Minibinder variants against Cas2

The target was the CRISPR-associated protein Cas2 from Bacteroidota.

Target sequence: MSCYIINYDLNNSKDYESLFKAIKSYGTWAKVLKSCWAIVTTKTAAEVRNHLASVMDSDDGLFVVKSGGEGAWRNLDPTVSDWLKKNL

Starting binder sequence: QILKMDKAGLKIVLNQLNSLIMEVGIAPRETSLLVVAAYDKLENAKESDYQEIANLIRKAAELYIIELKKKPKNKEYAKRAEEILAEIKAIQQ

A model of the two together, with the target as the first chain:
């Protein structure tokens, strides 16, 4: 199992509901910021990128990076903070 | 609004549950997968599918209420989830 940080820029996107459904389909996720999620999966970063890109517009930005295990944040909901402490 | 056991009514309740989950920013694995499954089945649903879809939504809401009630800070969210559960139960009868 690996934790990935997912970041995107949705440029004039028409259907971001499909992207959010795809992210939630991993089952173990947290919405960290407006355009930043974290997930836990057995898939590789490339597999996650390909999956999410398949439901995004061609001009949308997508960045998927594996957590190195260390993070710092401020002003996050305590529930999301607890999730990050457990899964990063 | 008076919701019926049809595609539109089920979509409204499912969207309410999904919107709540998005506000909270987290949900248990089973809750998340039930919501995704409900959306998938609703996409091309026929009338014979509606009860099954309603059951998925109801189960997701029930599980989410249990999770939200684990922390007192989620009291208002749990209340909203209970209202959603009541709505889907009313549709099912």
């Amino acid at each position: 199992m690996s934790c990935y940080i997912i970041n995107y820029d949705l440029n004039n996107s028409k259907d971001y509901e499909s992207l959010f459904k795809a992210i939630k389909s991993y089952g173990t996720w947290a919405k960290v910021l407006k355009s930043c999620w974290a997930i836990v999966t057995t898939k590789t970063a490339a597999e996650v990128r390909n999956h999410l890109a398949s439901v995004m517009d061609s001009d949308d930005g997508l960045f998927v990076v594996k957590s190195g295990g260390e993070g710092a944040w401020r002003n996050l909901d305590p529930t999301v903070s607890d999730w990050l402490k457990k899964n990063l | 609004q008076i919701l019926k056991m049809d595609k539109a009514g089920l979509k409204i309740v499912l969207n309410q549950l999904n919107s709540l989950i998005m506000e909270v920013g987290i949900a248990p694995r089973e809750t998340s997968l039930l919501v995704v499954a409900a959306y998938d089945k609703l996409e091309n649903a026929k009338e014979s599918d509606y009860q099954e879809i309603a059951n998925l939504i109801r189960k997701a809401a029930e599980l989410y209420i249990i999770e939200l009630k684990k922390k007192p800070k989620n009291k208002e969210y749990a209340k909203r989830a209970e209202e959603i559960l009541a709505e889907i139960k009313a549709i099912q009868q």

All structures and binding outcomes here were predicted from a modeled interface, and none was measured.

The first variant, P28G, was predicted to be beneficial relative to the starting design. Binder Pro28 sat in the loop between the first two helices and only grazed target Gly27, as did the glycine that replaced it. Elsewhere, binder Lys11 gained a salt bridge to target Glu17. A more flexible loop may have let the helices settle better against the target. This variant became the template for further mutations.

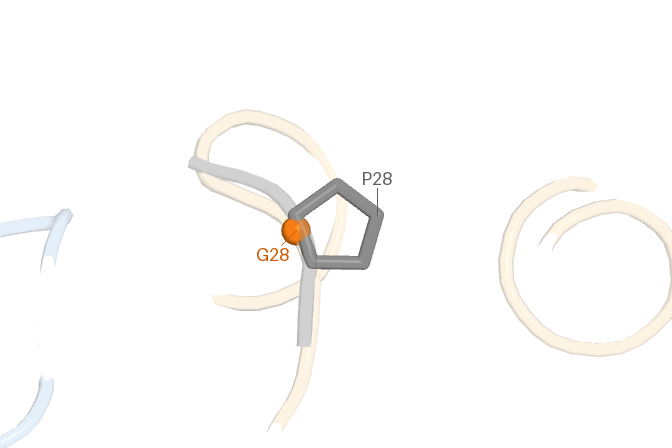
P28G, with the old side chain gray and the new residue orange; target residues are blue in close-ups, but none is near enough here. The close-ups each come from a single predicted structure, whose polar contacts are dashed; the text goes by what most predictions agree on, which may be fewer bonds.

Combining G25Q with D40Q was predicted to be strongly damaging. In the template, loop residue Gly25 made a backbone-to-backbone hydrogen bond with target Lys31, and Asp40 in helix 2 formed a salt bridge with target Lys21. The variant could not be placed reliably on the target and was dropped. Crowding at the loop or the loss of charge could each have been responsible.

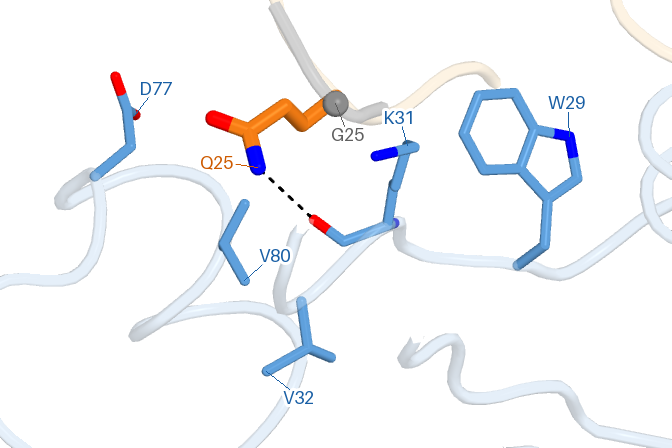
G25Q, with target Trp29, Lys31, Val32, Asp77 and Val80.

On its own, D40L was predicted to be highly deleterious, and no dependable binding arrangement emerged. Leucine could not replace the carboxylate that paired with target Lys21, which suggested that this part of helix 2 needed a charged partner for the lysine. The template kept Asp40.

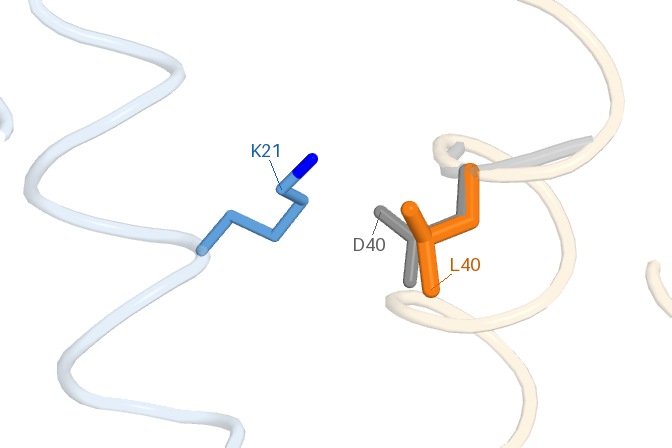
D40L laid onto the template's pose, beside target Lys21.

The helix 1 pair I21M and M22E was predicted to be strongly advantageous. Binder Met21 rested against target Trp29, as the isoleucine had. Binder Met22 had contacted target Phe20, Lys31 and Trp37; Glu22 kept both aromatic contacts and exchanged Lys31 for Lys24, with which it formed a salt bridge. Binder Ile26, Ala27 and Lys73 also gained packing against target Ala30, Trp29 and Thr79, respectively. An acid plausibly suited this lysine-flanked patch, although neither mutation was tested alone. Both entered the template.

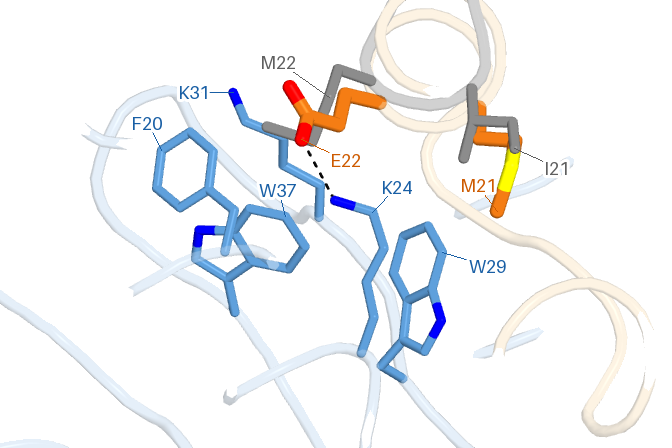
I21M and M22E, with target Phe20, Lys24, Trp29, Lys31 and Trp37.

A variant carrying N18Q and I26Y was predicted to be severely damaging. Asn18 in binder helix 1 had hydrogen-bonded to target Lys24, while loop residue Ile26 nestled against target Ala30, Thr79 and Trp83. Both replacements were larger, and the tyrosine may not have fitted the space, but the modeled complex was too uncertain to assign a cause. Neither was kept.

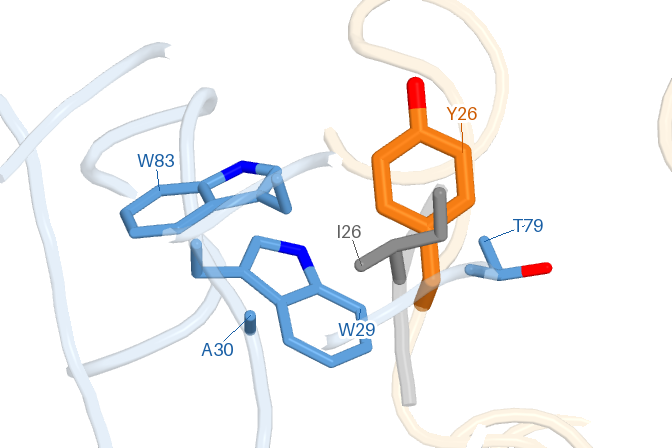
I26Y, with target Trp29, Ala30, Thr79 and Trp83.

R29P, at the start of helix 2, was predicted to be deleterious. Binder Arg29 had hydrogen-bonded to target Thr28 and the backbone of target Tyr26 while lying against Gly27. Proline retained only the Gly27 contact. The cost may have come from the lost polar contacts or from proline's constraint on the backbone beside the loop. The template retained arginine.

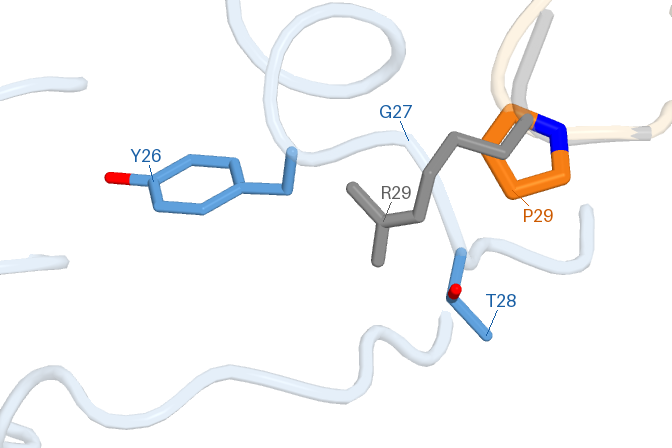
R29P, with target Tyr26, Gly27 and Thr28.

Further along helix 2, S32V was predicted to be highly damaging and was discarded. Binder Ser32 had made a hydrogen bond with target Trp29, and the valine variant had no credible docked position. Valine lacks a hydroxyl and adds a branch, so the site probably called for a small polar side chain.

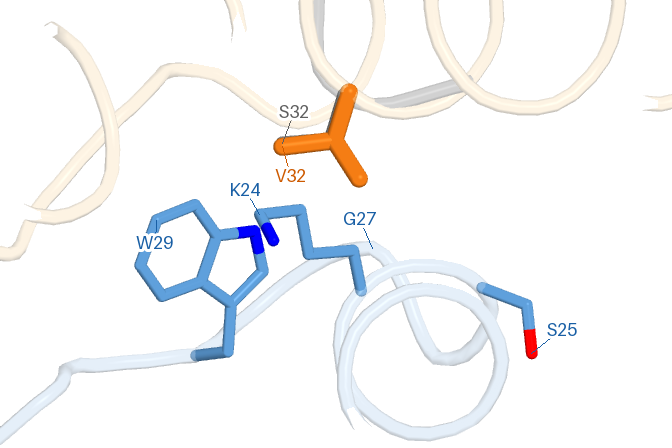
S32V laid onto the template's pose, with target Lys24, Ser25, Gly27 and Trp29.

The loop mutation G25L was predicted to be strongly deleterious. Leucine preserved the backbone hydrogen bond to target Lys31 and added packing against target Lys31, Asp77 and Val80. However, binder Glu22 lost contact with target Trp37, binder Lys73 left target Pro78, and binder Asn74 lost its hydrogen bond to target Thr79. The extra bulk appeared to gain local contacts at the expense of the wider fit, and Gly25 stayed in the template.

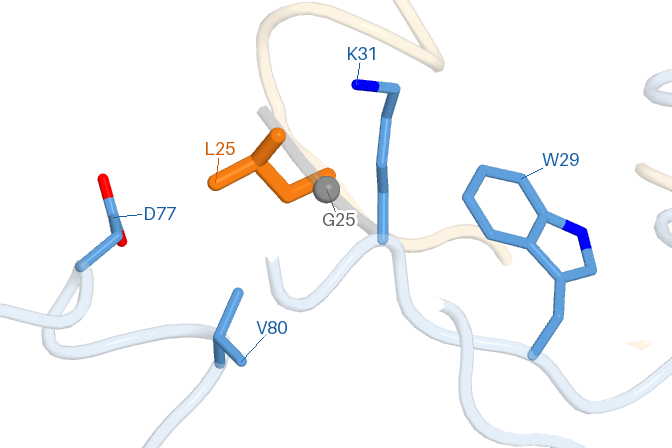
G25L, with target Trp29, Lys31, Asp77 and Val80.

V36E was predicted to be very damaging. Val36 in binder helix 2 had sat against target Lys21, Lys24 and Ser25. Despite the nearby lysines, glutamate yielded no trustworthy complex and was rejected. Valine probably covered the hydrocarbon stems of those lysines, where a carboxylate would be costly to bury.

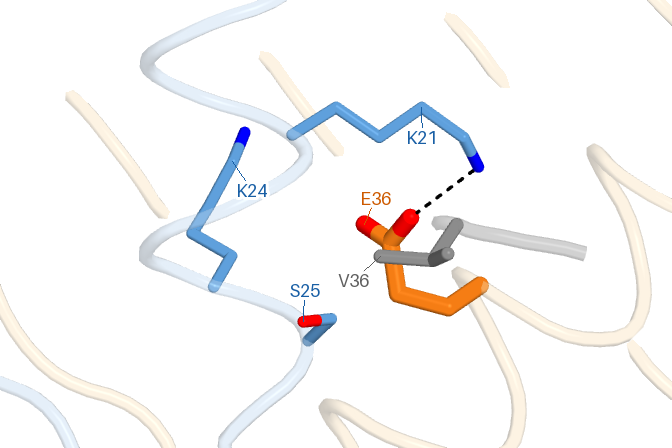
V36E, with target Lys21, Lys24 and Ser25.

Back in the loop, A27R was predicted to be severely deleterious. Binder Ala27 had lain against target Trp29, whereas the arginine variant could not be positioned with confidence. A long, positive side chain may have been too large for the site or repelled by nearby target Lys24. Alanine was retained.

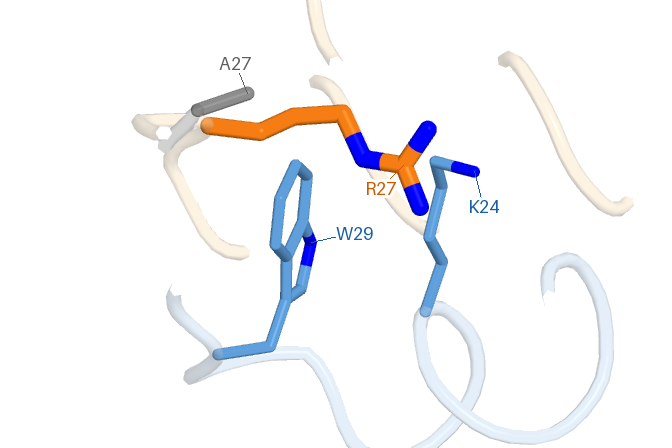
A27R laid onto the template's pose, with target Lys24 and Trp29.

G28P, which restored the starting residue, was predicted to be damaging. Either residue only brushed target Gly27, but with proline the hydrogen bond from binder Asn74 to target Thr79 disappeared. This again suggested that position 28 acted through the shape or flexibility of the loop, and the template kept glycine.

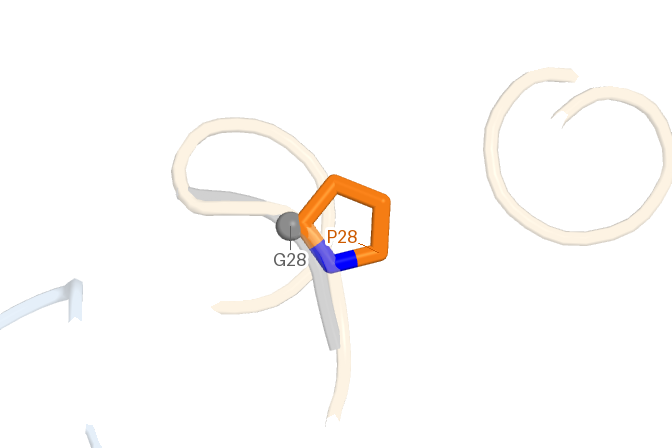
G28P, with no target residue near enough to be drawn.

Together, K11M and E22Q in helix 1 were predicted to be highly deleterious. Binder Lys11 had paired with target Glu17, while methionine found no steady partner. Binder Gln22 still touched target Phe20 and Trp37 and picked up Lys31, but a hydrogen bond replaced the salt bridge to target Lys24. Binder Lys73 gained a salt bridge to target Asp77, yet contacts with target Ala30 and Thr79 were lost. Removing the helix 1 charge pairs was a likely cause, though their shares could not be separated. The template was unchanged.

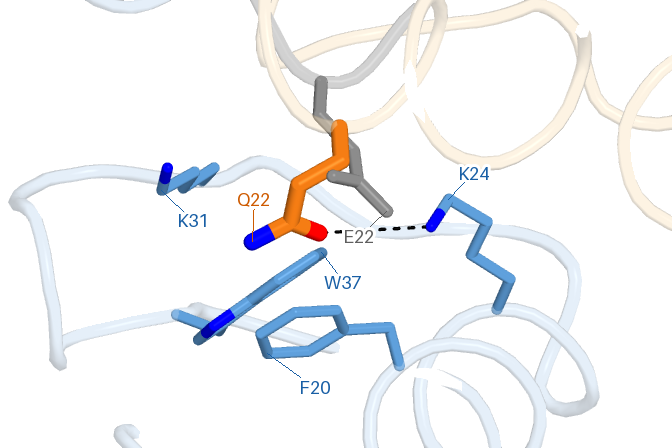
E22Q, with target Phe20, Lys24, Lys31 and Trp37.

In helix 2, Y39Q was predicted to be strongly beneficial. Binder Tyr39 had leaned on target Glu17 and Lys21, and glutamine kept only the Lys21 contact. Binder Glu43 gained a salt bridge to that lysine, while binder Glu22 lost its contact with target Trp37. Removing the bulky ring may have given the lysine room to reach another acid. This variant became the template.

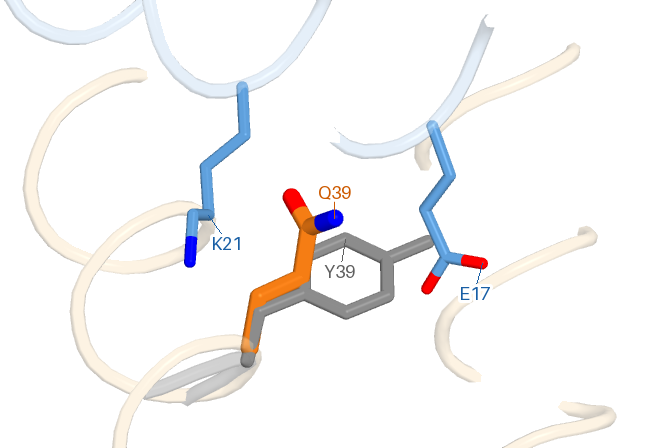
Y39Q, with target Glu17 and Lys21.

V24Q with K73H was predicted to be neutral. At the end of helix 1, binder Val24 had only skimmed target Asp77, Thr79 and Val80, whereas glutamine hydrogen-bonded to Thr79. At binder loop position 73, histidine stayed against target Pro78 but traded the lysine's salt bridge with target Asp82 for a hydrogen bond to Thr79. Binder Ile26 also lost contact with target Ala30. Gains and losses may have canceled, and the pair was not carried forward.

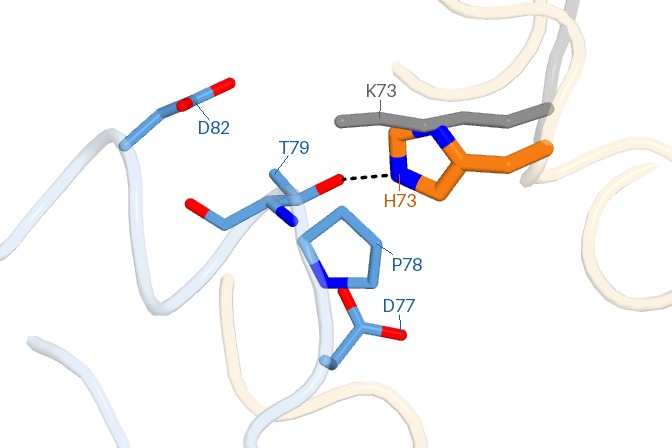
K73H, with target Asp77, Pro78, Thr79 and Asp82.

The combination of R29K and K71L was predicted to be tolerated, with essentially no change. Binder Lys29 remained against target Gly27 without the arginine's hydrogen bond to the Tyr26 backbone. At binder loop position 71, leucine replaced a salt bridge to target Asp82 with packing against Thr79, and binder Lys73 lost contact with target Pro78. The hydrogen bond to target Tyr26 thus seemed dispensable here, hinting that R29P had cost more than that bond alone. Neither mutation was adopted.

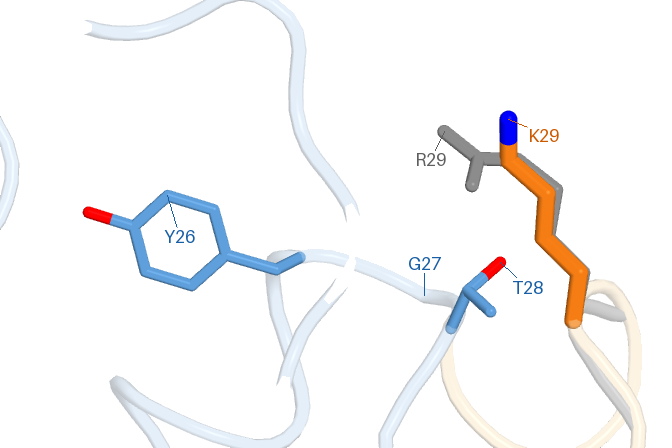
R29K, with target Tyr26, Gly27 and Thr28.

Pairing E22I with V36K was predicted to be strongly damaging, and the variant, which had no reliable placement, was set aside. Binder Glu22 had contacted target Phe20 and Lys31 and formed a salt bridge with Lys24, while binder Val36 covered target Lys21, Lys24 and Ser25. Removing an acid and adding a base probably suited this positive surface poorly, although neither effect was isolated.

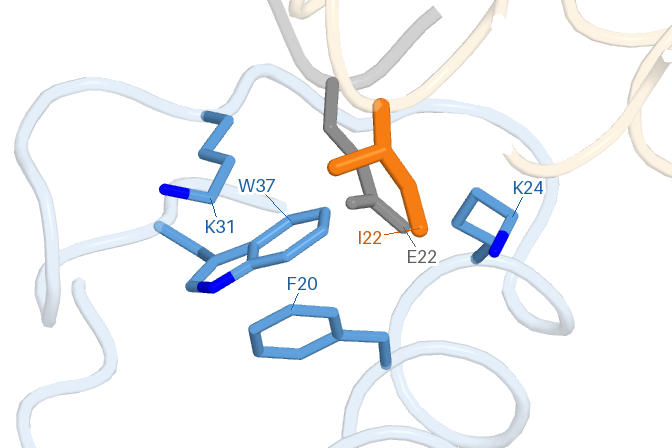
E22I, with target Phe20, Lys24, Lys31 and Trp37.

The best design carried I21M, M22E, P28G and Y39Q. It had a confidently modeled interface and was predicted to bind far better than the starting design.

Final binder sequence: QILKMDKAGLKIVLNQLNSLMEEVGIAGRETSLLVVAAQDKLENAKESDYQEIANLIRKAAELYIIELKKKPKNKEYAKRAEEILAEIKAIQQ

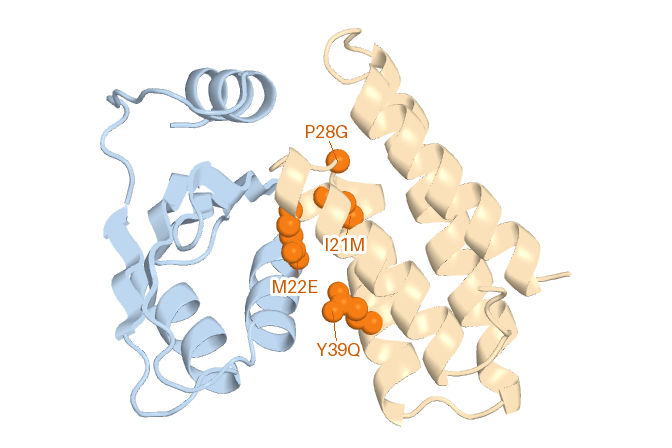
The final complex, with the target pale blue, the binder pale orange and the side chains that differ from the start as orange spheres.

Overall, the predictions favored a binder that met target Lys21 and Lys24 with acidic and polar side chains: Asp40, Glu43 and Gln39 for the former, Glu22 and Asn18 for the latter. Compact, nonpolar Val36 on the binder lay against both lysines, and binder Lys11 complemented target Glu17. Around target Trp29, the preferred binder residues were hydrophobic Met21, small Ala27 and hydrogen-bonding Ser32. The binder loop fared best with Gly25 bonded to the backbone of target Lys31, aliphatic Ile26 against target Trp83, and glycine at position 28. Support for binder positions 11, 18, 21, 22 and 26 came only from paired mutations, and Glu43 was never varied.

Binder positions 24, 71 and 73 accepted other side chains in the pairs tried, as position 29 accepted lysine. The predictions argued against bulk at binder positions 25 and 27, proline at 28 or 29, charge at 36, tyrosine at 39, and nonpolar replacements for Ser32 or Asp40.